Interviewer: What surface of the target does this binder cover?

Designer: A patch of loops, helices and strands where aromatic and other nonpolar side chains lie among positively charged ones. The target is an archaeal pyridoxamine 5'-phosphate oxidase N-terminal domain-containing protein. Every structure and outcome here is computed, not measured.

Interviewer: The target's sequence is: MVKLPEEAQEMLNNEFCNKEKPLIWIATVNDGNPHLAPVCFVKVIDSDKLLIAVNFASKTMKNIQKGSKVAIGSAKYYDGYMIKGTGKIIKEGSHFEEVKNMVKERFGEKIKPQAALLVEIEEIYSLKPKPGSKRIA

The starting 89-residue minibinder is: SKKAERVMFEFIDILKDLKKAVLSGNEKGAVKAAKKLDKLLKKHPKVKAEFLLNFGDALDDLKDEYKSRFVPGDNEDDEGYKTLRDILQ

Modelled complex:
Amino acid sequence: MVKLPEEAQEMLNNEFCNKEKPLIWIATVNDGNPHLAPVCFVKVIDSDKLLIAVNFASKTMKNIQKGSKVAIGSAKYYDGYMIKGTGKIIKEGSHFEEVKNMVKERFGEKIKPQAALLVEIEEIYSLKPKPGSKRIA
Amino acid sequence: SKKAERVMFEFIDILKDLKKAVLSGNEKGAVKAAKKLDKLLKKHPKVKAEFLLNFGDALDDLKDEYKSRFVPGDNEDDEGYKTLRDILQ
């Protein structure tokens, strides 16, 4: 349905916590209270999904379990993207195995992820300066 | 680097100890783990930054769990709670 342009896929992909790239941030809500946290181990799937490792219980994951939608973005001045979507917590199957492999590459056997967070992208926004609408899908 | 990686793994082990103590109701173990974590993080500020980027959201959740389980009322001076807040600043 909606698809990330190539540049957005690059900016929102950080499978191994590459510290040379801008941080990726995830926003959630609990009873009107916003929460914003950085995330590592983010993989773009099929141009329209984000796959994120869930290593430990966290405020972000608890908010999603209670039904929070998500906004996820990465930006510098005059360059960046934000998406809005719905997350699903996955504890088995191929996406869970992918998350385990991502984390194993960085932390070996020290961490076993508890789950994968699969985000279905619903809206895509460009943070680049331009006339007109910032929404690009 | 190998040294930074070993330090990171030590932090992760202490985080696991803290989680276990909090979830099992072991307040003294939780305070000990929190203080140990705080001391070691202060010695390695670059690794601390990476640790909090990866695990700060989880540590923040454990801070709330600690408070919920061990801190009656609104005691901001509880030793374990104060230590966890200071780490997250």
């Amino acid at each position: 349905m909606v698809k990330l342009p190539e540049e957005a896929q690059e900016m929102l992909n950080n499978e191994f916590c590459n510290k040379e790239k801008p941080l990726i941030w995830i926003a959630t809500v609990n009873d009107g209270n916003p929460h914003l946290a950085p995330v590592c181990f983010v993989k773009v799937i099929d141009s329209d999904k984000l796959l994120i490792a869930v290593n430990f219980a966290s405020k972000t994951m608890k908010n999603i379990q209670k039904g929070s939608k998500v906004a996820i973005g990465s930006a510098k001045y005059y360059d960046g993207y934000m998406i809005k979507g719905t997350g699903k917590i996955i504890k088995e199957g191929s996406h869970f195995e992918e998350v385990k492999n991502m984390v194993k590459e960085r932390f070996g056997e020290k961490i076993k992820p508890q789950a994968a967070l699969l985000v279905e992208i619903e809206e895509i926004y460009s943070l680049k300066p331009k006339p007109g609408s910032k929404r690009i899908a | 680097s190998k040294k930074a990686e070993r330090v990171m793994f030590e932090f992760i082990d202490i985080l696991k100890d803290l989680k276990k103590a909090v979830l099992s109701g072991n307040e003294k173990g939780a305070v000990k783990a929190a203080k140990k974590l705080d001391k070691l993080l202060k010695k390695h500020p670059k690794v601390k930054a990476e640790f909090l980027l990866n695990f700060g959201d989880a540590l923040d959740d454990l801070k709330d769990e600690y408070k919920s389980r061990f801190v009656p009322g609104d005691n901001e001076d509880d030793e374990g709670y104060k230590t966890l807040r200071d780490i997250l600043q």

How do they meet?

Designer: The binder's first helix lies against target Phe56, Phe107, Lys110 and Ile111. Its third helix shares part of that patch and extends over target Leu23, His35 and the stretch around Lys59. Each mutant is compared with the reference, the best design so far.

Interviewer: Does Leu53Ile make it a better or a worse binder?

Designer: A better one, by prediction, and this mutant becomes the reference. Leu53, on the binder's third helix, touches target Leu23. Isoleucine keeps that contact and also reaches target Pro38, so branching nearer the backbone may suit this nonpolar spot.

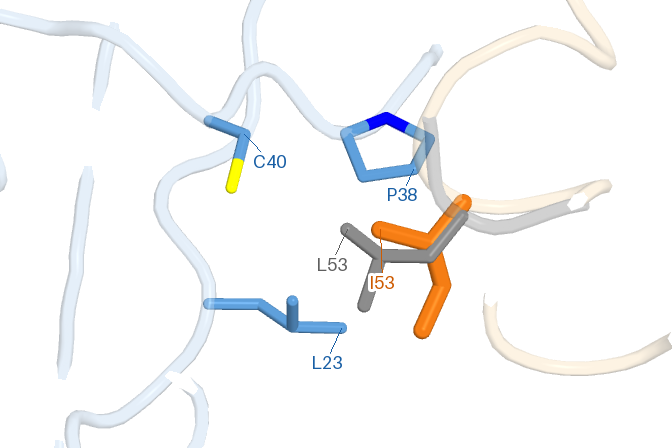
Leu53Ile beside target Leu23, Pro38 and Cys40, with the old side chain gray, the new one orange and target residues blue. Only one of the repeated predictions is pictured each time, with dashes for its possible hydrogen bonds; the description keeps to bonds found in a majority of the models.

Interviewer: How does the mutant with Leu15Met, Phe55Met and Glu65Asp fare?

Designer: Far worse in the predictions. Binder position 15 loses its contact with target Phe56. Methionine at 55 still meets target Phe56 and Ile111 but loses Phe107, while aspartate at 65 keeps the salt bridge to target Lys62. Thinner nonpolar packing is the likely cause, though no one substitution can be blamed.

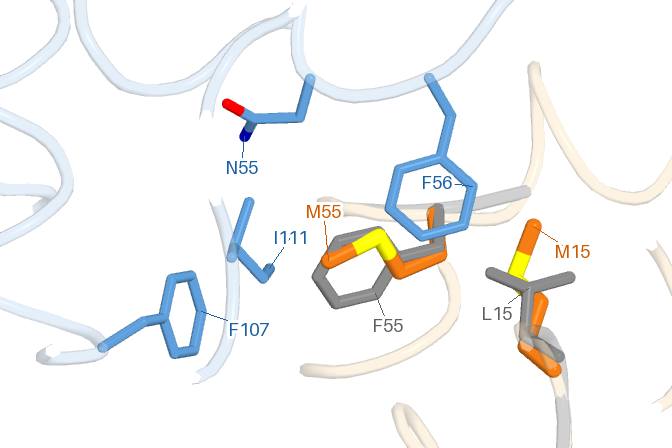
Phe55Met and Leu15Met with target Phe56, Phe107 and Ile111.

Interviewer: Would binding suffer with Phe9Met, Lys16Gln and Phe55Val?

Designer: Yes, predicted binding suffers badly. Methionine at binder position 9 retains the contacts with target Phe107 and Lys110. Glutamine at 16, however, gives up a hydrogen bond to the backbone of target Lys110 and only grazes Phe56. Valine at 55 loses target Phe107 and Ile111, probably because it is too short to span the patch.

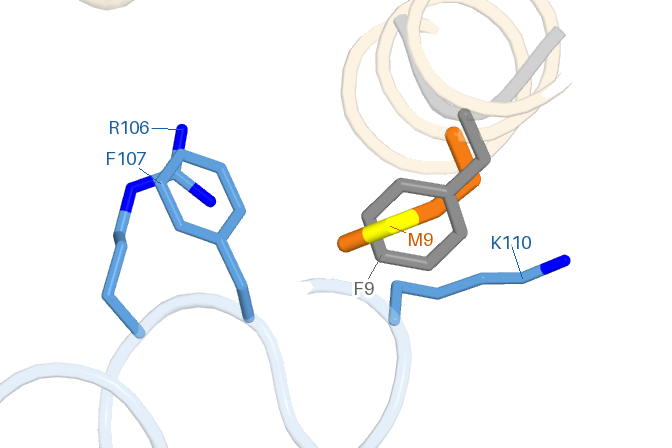
Phe9Met with target Arg106, Phe107 and Lys110.

Interviewer: Is binding lost with Asn54Tyr and Asp60Glu?

Designer: No, a gain is predicted, and both substitutions enter the reference. Binder Asn54 touches only target Phe107, whereas tyrosine adds target Cys17 and Cys40 and a hydrogen bond to Arg106. Glutamate at 60 loses the salt bridge to target Lys59, and elsewhere binder Glu5 gains one to target Arg106. A large ring with a polar tip plausibly suits this mixed surface, but the pair doesn't isolate its effect.

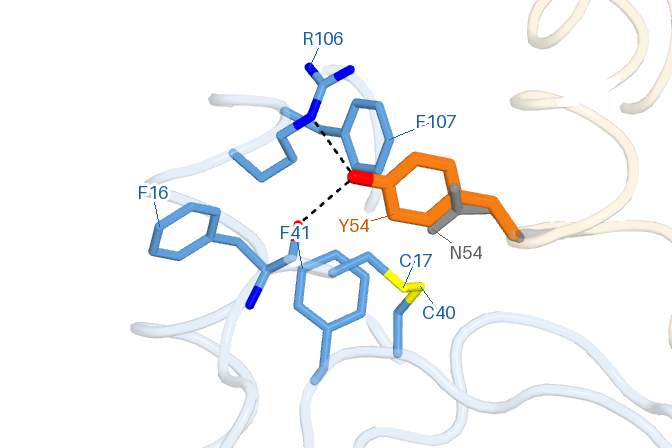
Asn54Tyr with target Cys17, Cys40, Phe41, Arg106 and Phe107.

Interviewer: Do Tyr54Asp, Asp57Ile and Glu65Trp make it bind better?

Designer: No, it is expected to bind far worse. The mutant cannot be placed reliably on the target, so its contacts are unknown. The substitutions remove the ring at binder position 54, the carboxylate at 57 that hydrogen-bonds to target His35 and Thr60, and the charge at 65 that pairs with target Lys62. Any of these could matter.

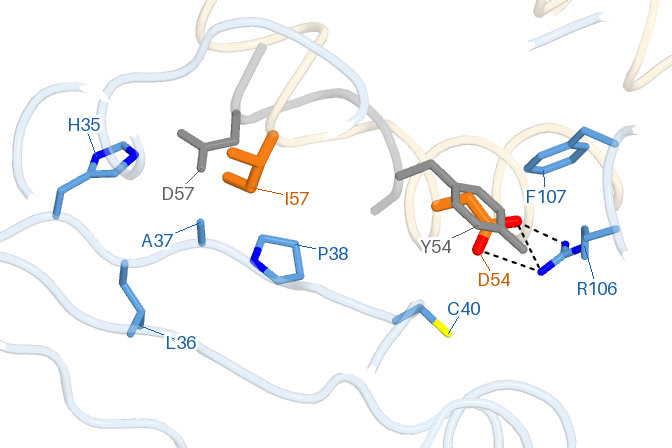
Tyr54Asp and Asp57Ile with target His35, Ala37, Cys40, Arg106 and Phe107.

Interviewer: Would I regret ordering Lys2Ala, Glu60Asp and Asp61Tyr together?

Designer: No, predicted binding improves, and all three are carried forward. Returning to aspartate at binder position 60 restores the salt bridge to target Lys59. Tyrosine at 61 gives up a salt bridge to target Lys62, but still rests against that residue and Ser58, and adds Ala57. Position 2 has no stable target contact either way. The recovered charge pair and the broader ring may both help.

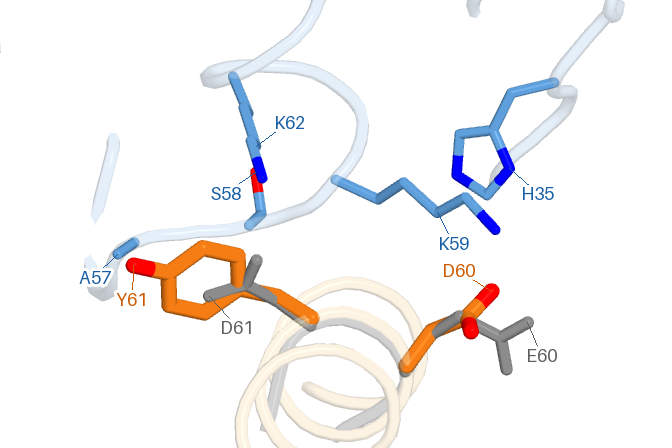
Asp61Tyr and Glu60Asp with target Ala57, Ser58, Lys59 and Lys62.

Interviewer: Is the binder better or worse with Asp13Thr and Tyr61Thr?

Designer: Much worse, as modelled. At binder position 13, the salt bridge to target Lys110 becomes a hydrogen bond. Threonine at 61 keeps target Ser58 and bonds to the backbone of Lys59, but loses Ala57 and Lys62. The new hydrogen bonds apparently don't replace a charge pair and a ring's packing.

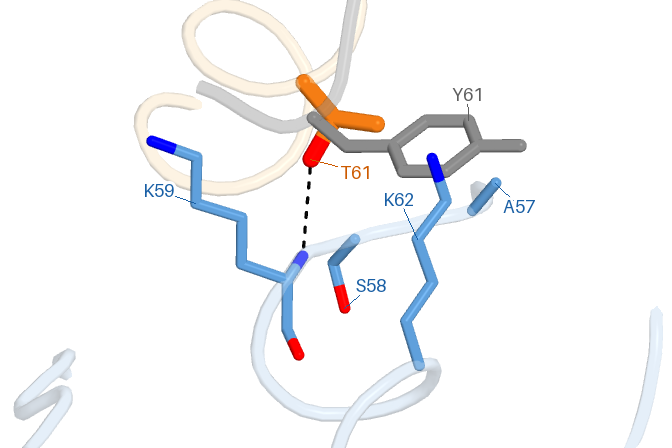
Tyr61Thr with target Ala57, Ser58, Lys59 and Lys62.

Interviewer: How does His44Asn with Tyr54Lys compare with the reference?

Designer: It is predicted to fare worse. Binder position 44 is in a loop and makes no lasting target contact with either residue. In the current reference, Tyr54 also touches target Phe41. Lysine loses that contact, target Cys40 and the hydrogen bond to Arg106, and puts a positive charge near that arginine, which probably repels it.

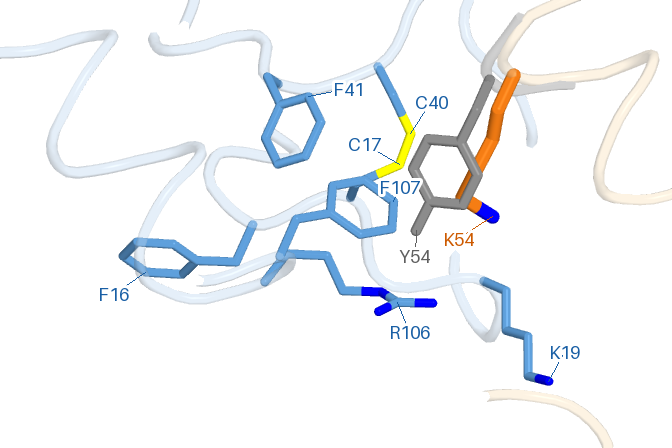
Tyr54Lys with target Cys17, Cys40, Phe41, Arg106 and Phe107.

Interviewer: If Glu5Gln were made, would binding suffer?

Designer: No, it is expected to hold about steady, and the reference keeps Glu5. This first-helix glutamate forms a salt bridge with target Arg106, while glutamine hydrogen-bonds to the arginine's side chain and backbone. The exchange seems roughly even, suggesting that the charge is dispensable here.

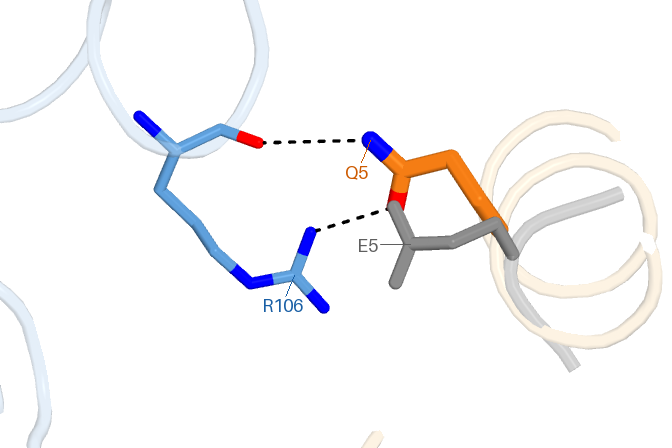
Glu5Gln with target Arg106.

Interviewer: Is binding lost with Phe9Asp, Tyr54Met and Gly56Trp?

Designer: Yes, computed binding declines. Aspartate at binder position 9 keeps target Lys110 but loses Phe107. Methionine at 54 holds target Cys17 and Phe107, without Cys40, Phe41 or the bond to Arg106. Tryptophan at 56 reaches target His35, where glycine has no regular contact, but that seems too little to offset two lost rings.

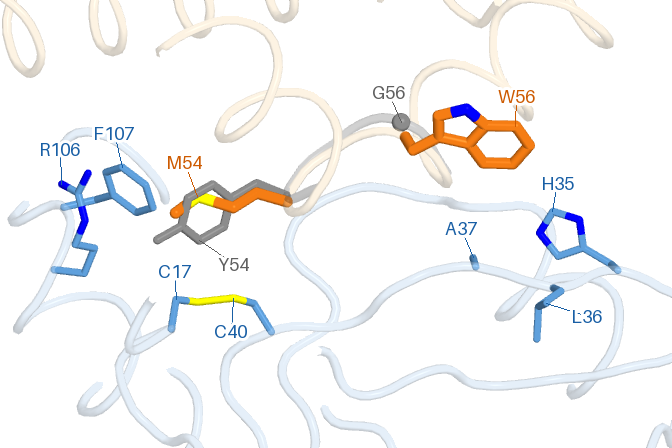
Tyr54Met and Gly56Trp with target Cys17, His35, Cys40, Arg106 and Phe107.

Interviewer: Does Phe9Trp with Glu65Leu improve binding?

Designer: No, the prediction is weaker binding. Although larger, tryptophan at binder position 9 loses target Phe107 and keeps only Lys110. Leucine at 65 cannot form the salt bridge to target Lys62. Either loss could account for the decline.

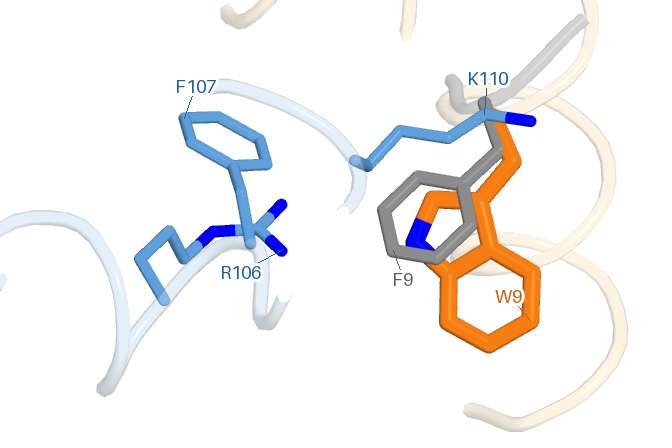
Phe9Trp with target Arg106, Phe107 and Lys110.

Interviewer: Is a mutant with Asp13Tyr, Tyr54Arg and Phe55Tyr one I'd regret ordering?

Designer: Probably, since predicted binding gets far worse. Binder position 13 loses its salt bridge to target Lys110. Arginine at 54 loses the tyrosine's packing and brings a like charge close to target Arg106, whose salt bridge with binder Glu50 also disappears. Tyrosine at 55 retains only target Phe56, perhaps because its hydroxyl fits poorly in a nonpolar site.

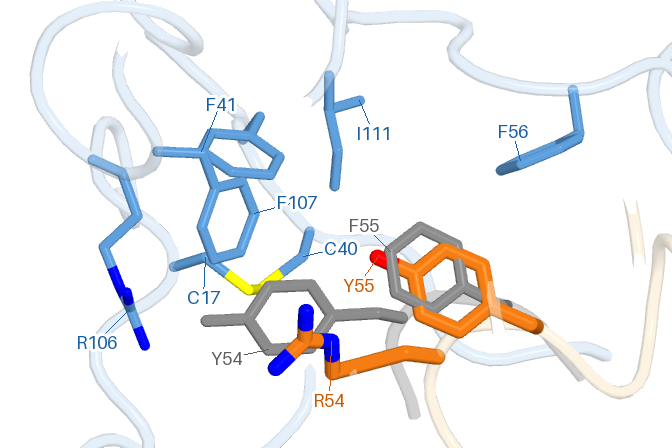
Tyr54Arg and Phe55Tyr with target Cys40, Phe56, Arg106, Phe107 and Ile111.

Interviewer: Does Ala58Pro give a better or a worse binder?

Designer: A far worse one, by prediction. Binder Ala58 sits against target Phe56, whereas proline only brushes target Ala57 and Ser58. Proline lacks the backbone amide hydrogen that a helix uses, so it may distort the third helix. Changes on the first helix suggest a wider shift: binder Ile12 trades target Phe107 and Lys110 for Phe56, and binder Asp13 loses its salt bridge.

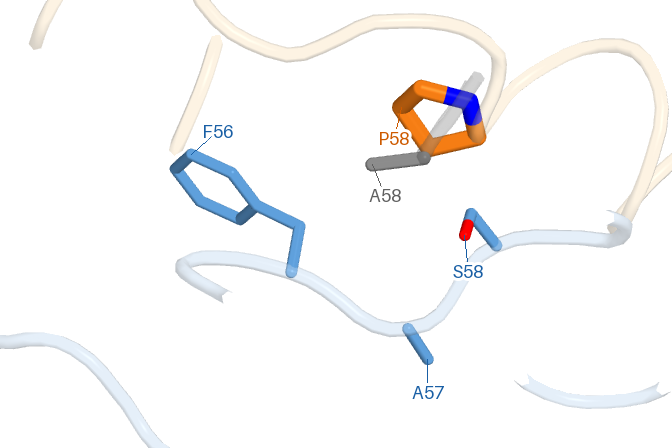
Ala58Pro with target Phe56, Ala57 and Ser58.

Interviewer: How does Asp57Tyr fare?

Designer: Far worse, as computed. Binder Asp57 hydrogen-bonds to the side chains of target His35 and Thr60 and to the backbone of Lys59 and Thr60. Tyrosine leans on target Phe56 and Ser58 but makes none of those bonds. As a lone substitution, this is good evidence that the site prefers a compact hydrogen-bond acceptor to a bulky ring.

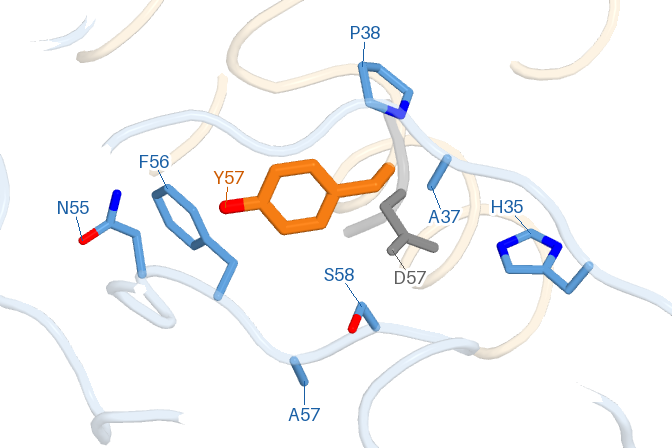
Asp57Tyr with target His35, Ala37, Phe56 and Ser58.

Interviewer: Would Lys19Ile, Phe55Val and Asp64Glu hurt binding?

Designer: Yes, binding is expected to suffer. Isoleucine at binder position 19 settles against target Phe56, which the lysine only skims. But valine at 55 again loses target Phe107 and Ile111, and glutamate at 64 loses the salt bridge to target Lys59 despite keeping its charge. Those losses seem to outweigh the added contact.

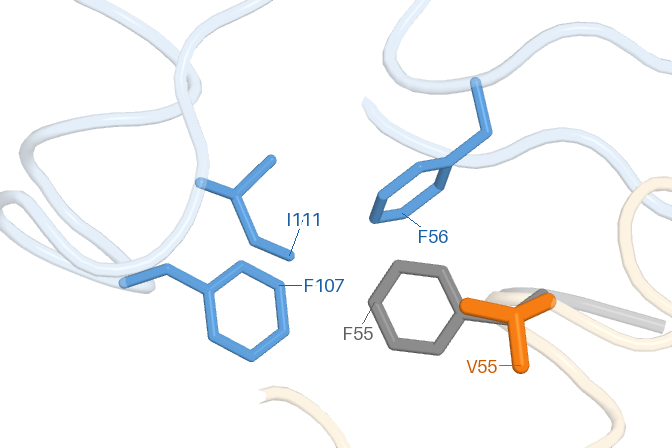
Phe55Val with target Phe56, Phe107 and Ile111.

Interviewer: Is binding lost with Lys19Gln, Tyr61Ser and Asp64Ile?

Designer: Yes, predicted binding falls sharply. Binder position 19 stays at the fringe of the interface. Serine at 61, like threonine, bonds to the backbone of target Lys59 but loses Ala57 and Lys62, and isoleucine at 64 drops the salt bridge to target Lys59. The ring at 61 looks valuable, although both mutants that remove it also lose a charge pair.

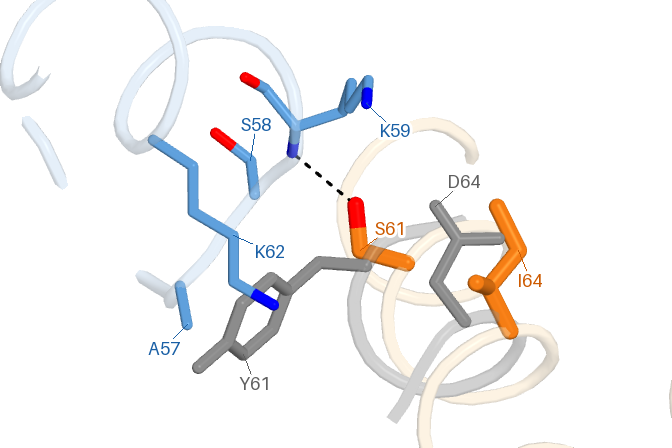
Tyr61Ser and Asp64Ile with target Ala57, Ser58, Lys59 and Lys62.

Interviewer: Which design is best overall?

Designer: The one carrying Lys2Ala, Leu53Ile, Asn54Tyr and Asp61Tyr, with position 60 back at aspartate. It is predicted to bind far better than the start, and its interface is modelled with confidence.

Its sequence is: SAKAERVMFEFIDILKDLKKAVLSGNEKGAVKAAKKLDKLLKKHPKVKAEFLIYFGDALDYLKDEYKSRFVPGDNEDDEGYKTLRDILQ

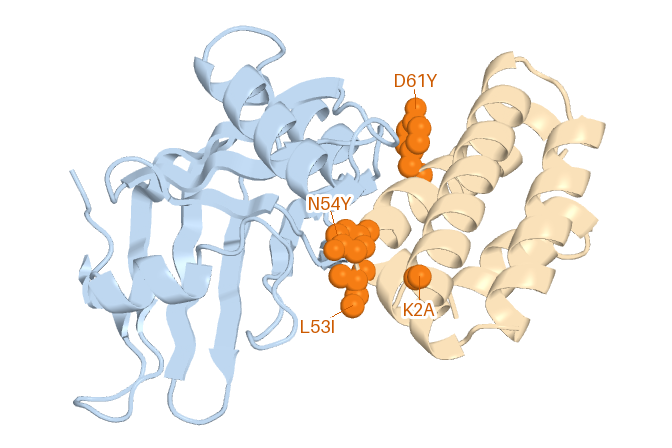
The whole final complex, with the target pale blue, the binder pale orange and side chains that differ from the start as orange spheres.

Interviewer: So what does this target want from a binder?

Designer: The predictions favor a third helix that combines aromatic packing with a polar anchor. That means tyrosine at binder position 54, against target Cys17, Cys40, Phe41, Arg106 and Phe107; phenylalanine at 55, spanning target Phe56, Phe107 and Ile111; and tyrosine at 61, over target Ala57, Ser58 and Lys62. Aspartate at 57 supplies the anchor, with isoleucine favored at 53 and alanine at 58. Those last three preferences rest on single substitutions, while the aromatic ones are inferred from combinations.

Around that core, the favored design keeps binder Phe9, Ile12, Leu15 and Lys16 against the target's nonpolar patch. Acidic side chains at binder positions 13, 50, 60, 64 and 65 meet the target's positive charges, and length may matter, since glutamate at 60 or 64 misses the salt bridge that aspartate makes. Position 5 tolerates neutral glutamine. The predictions argue against a charge at 54, smaller or more polar replacements at 55, a bulky ring at 57, proline at 58 and short side chains at 61.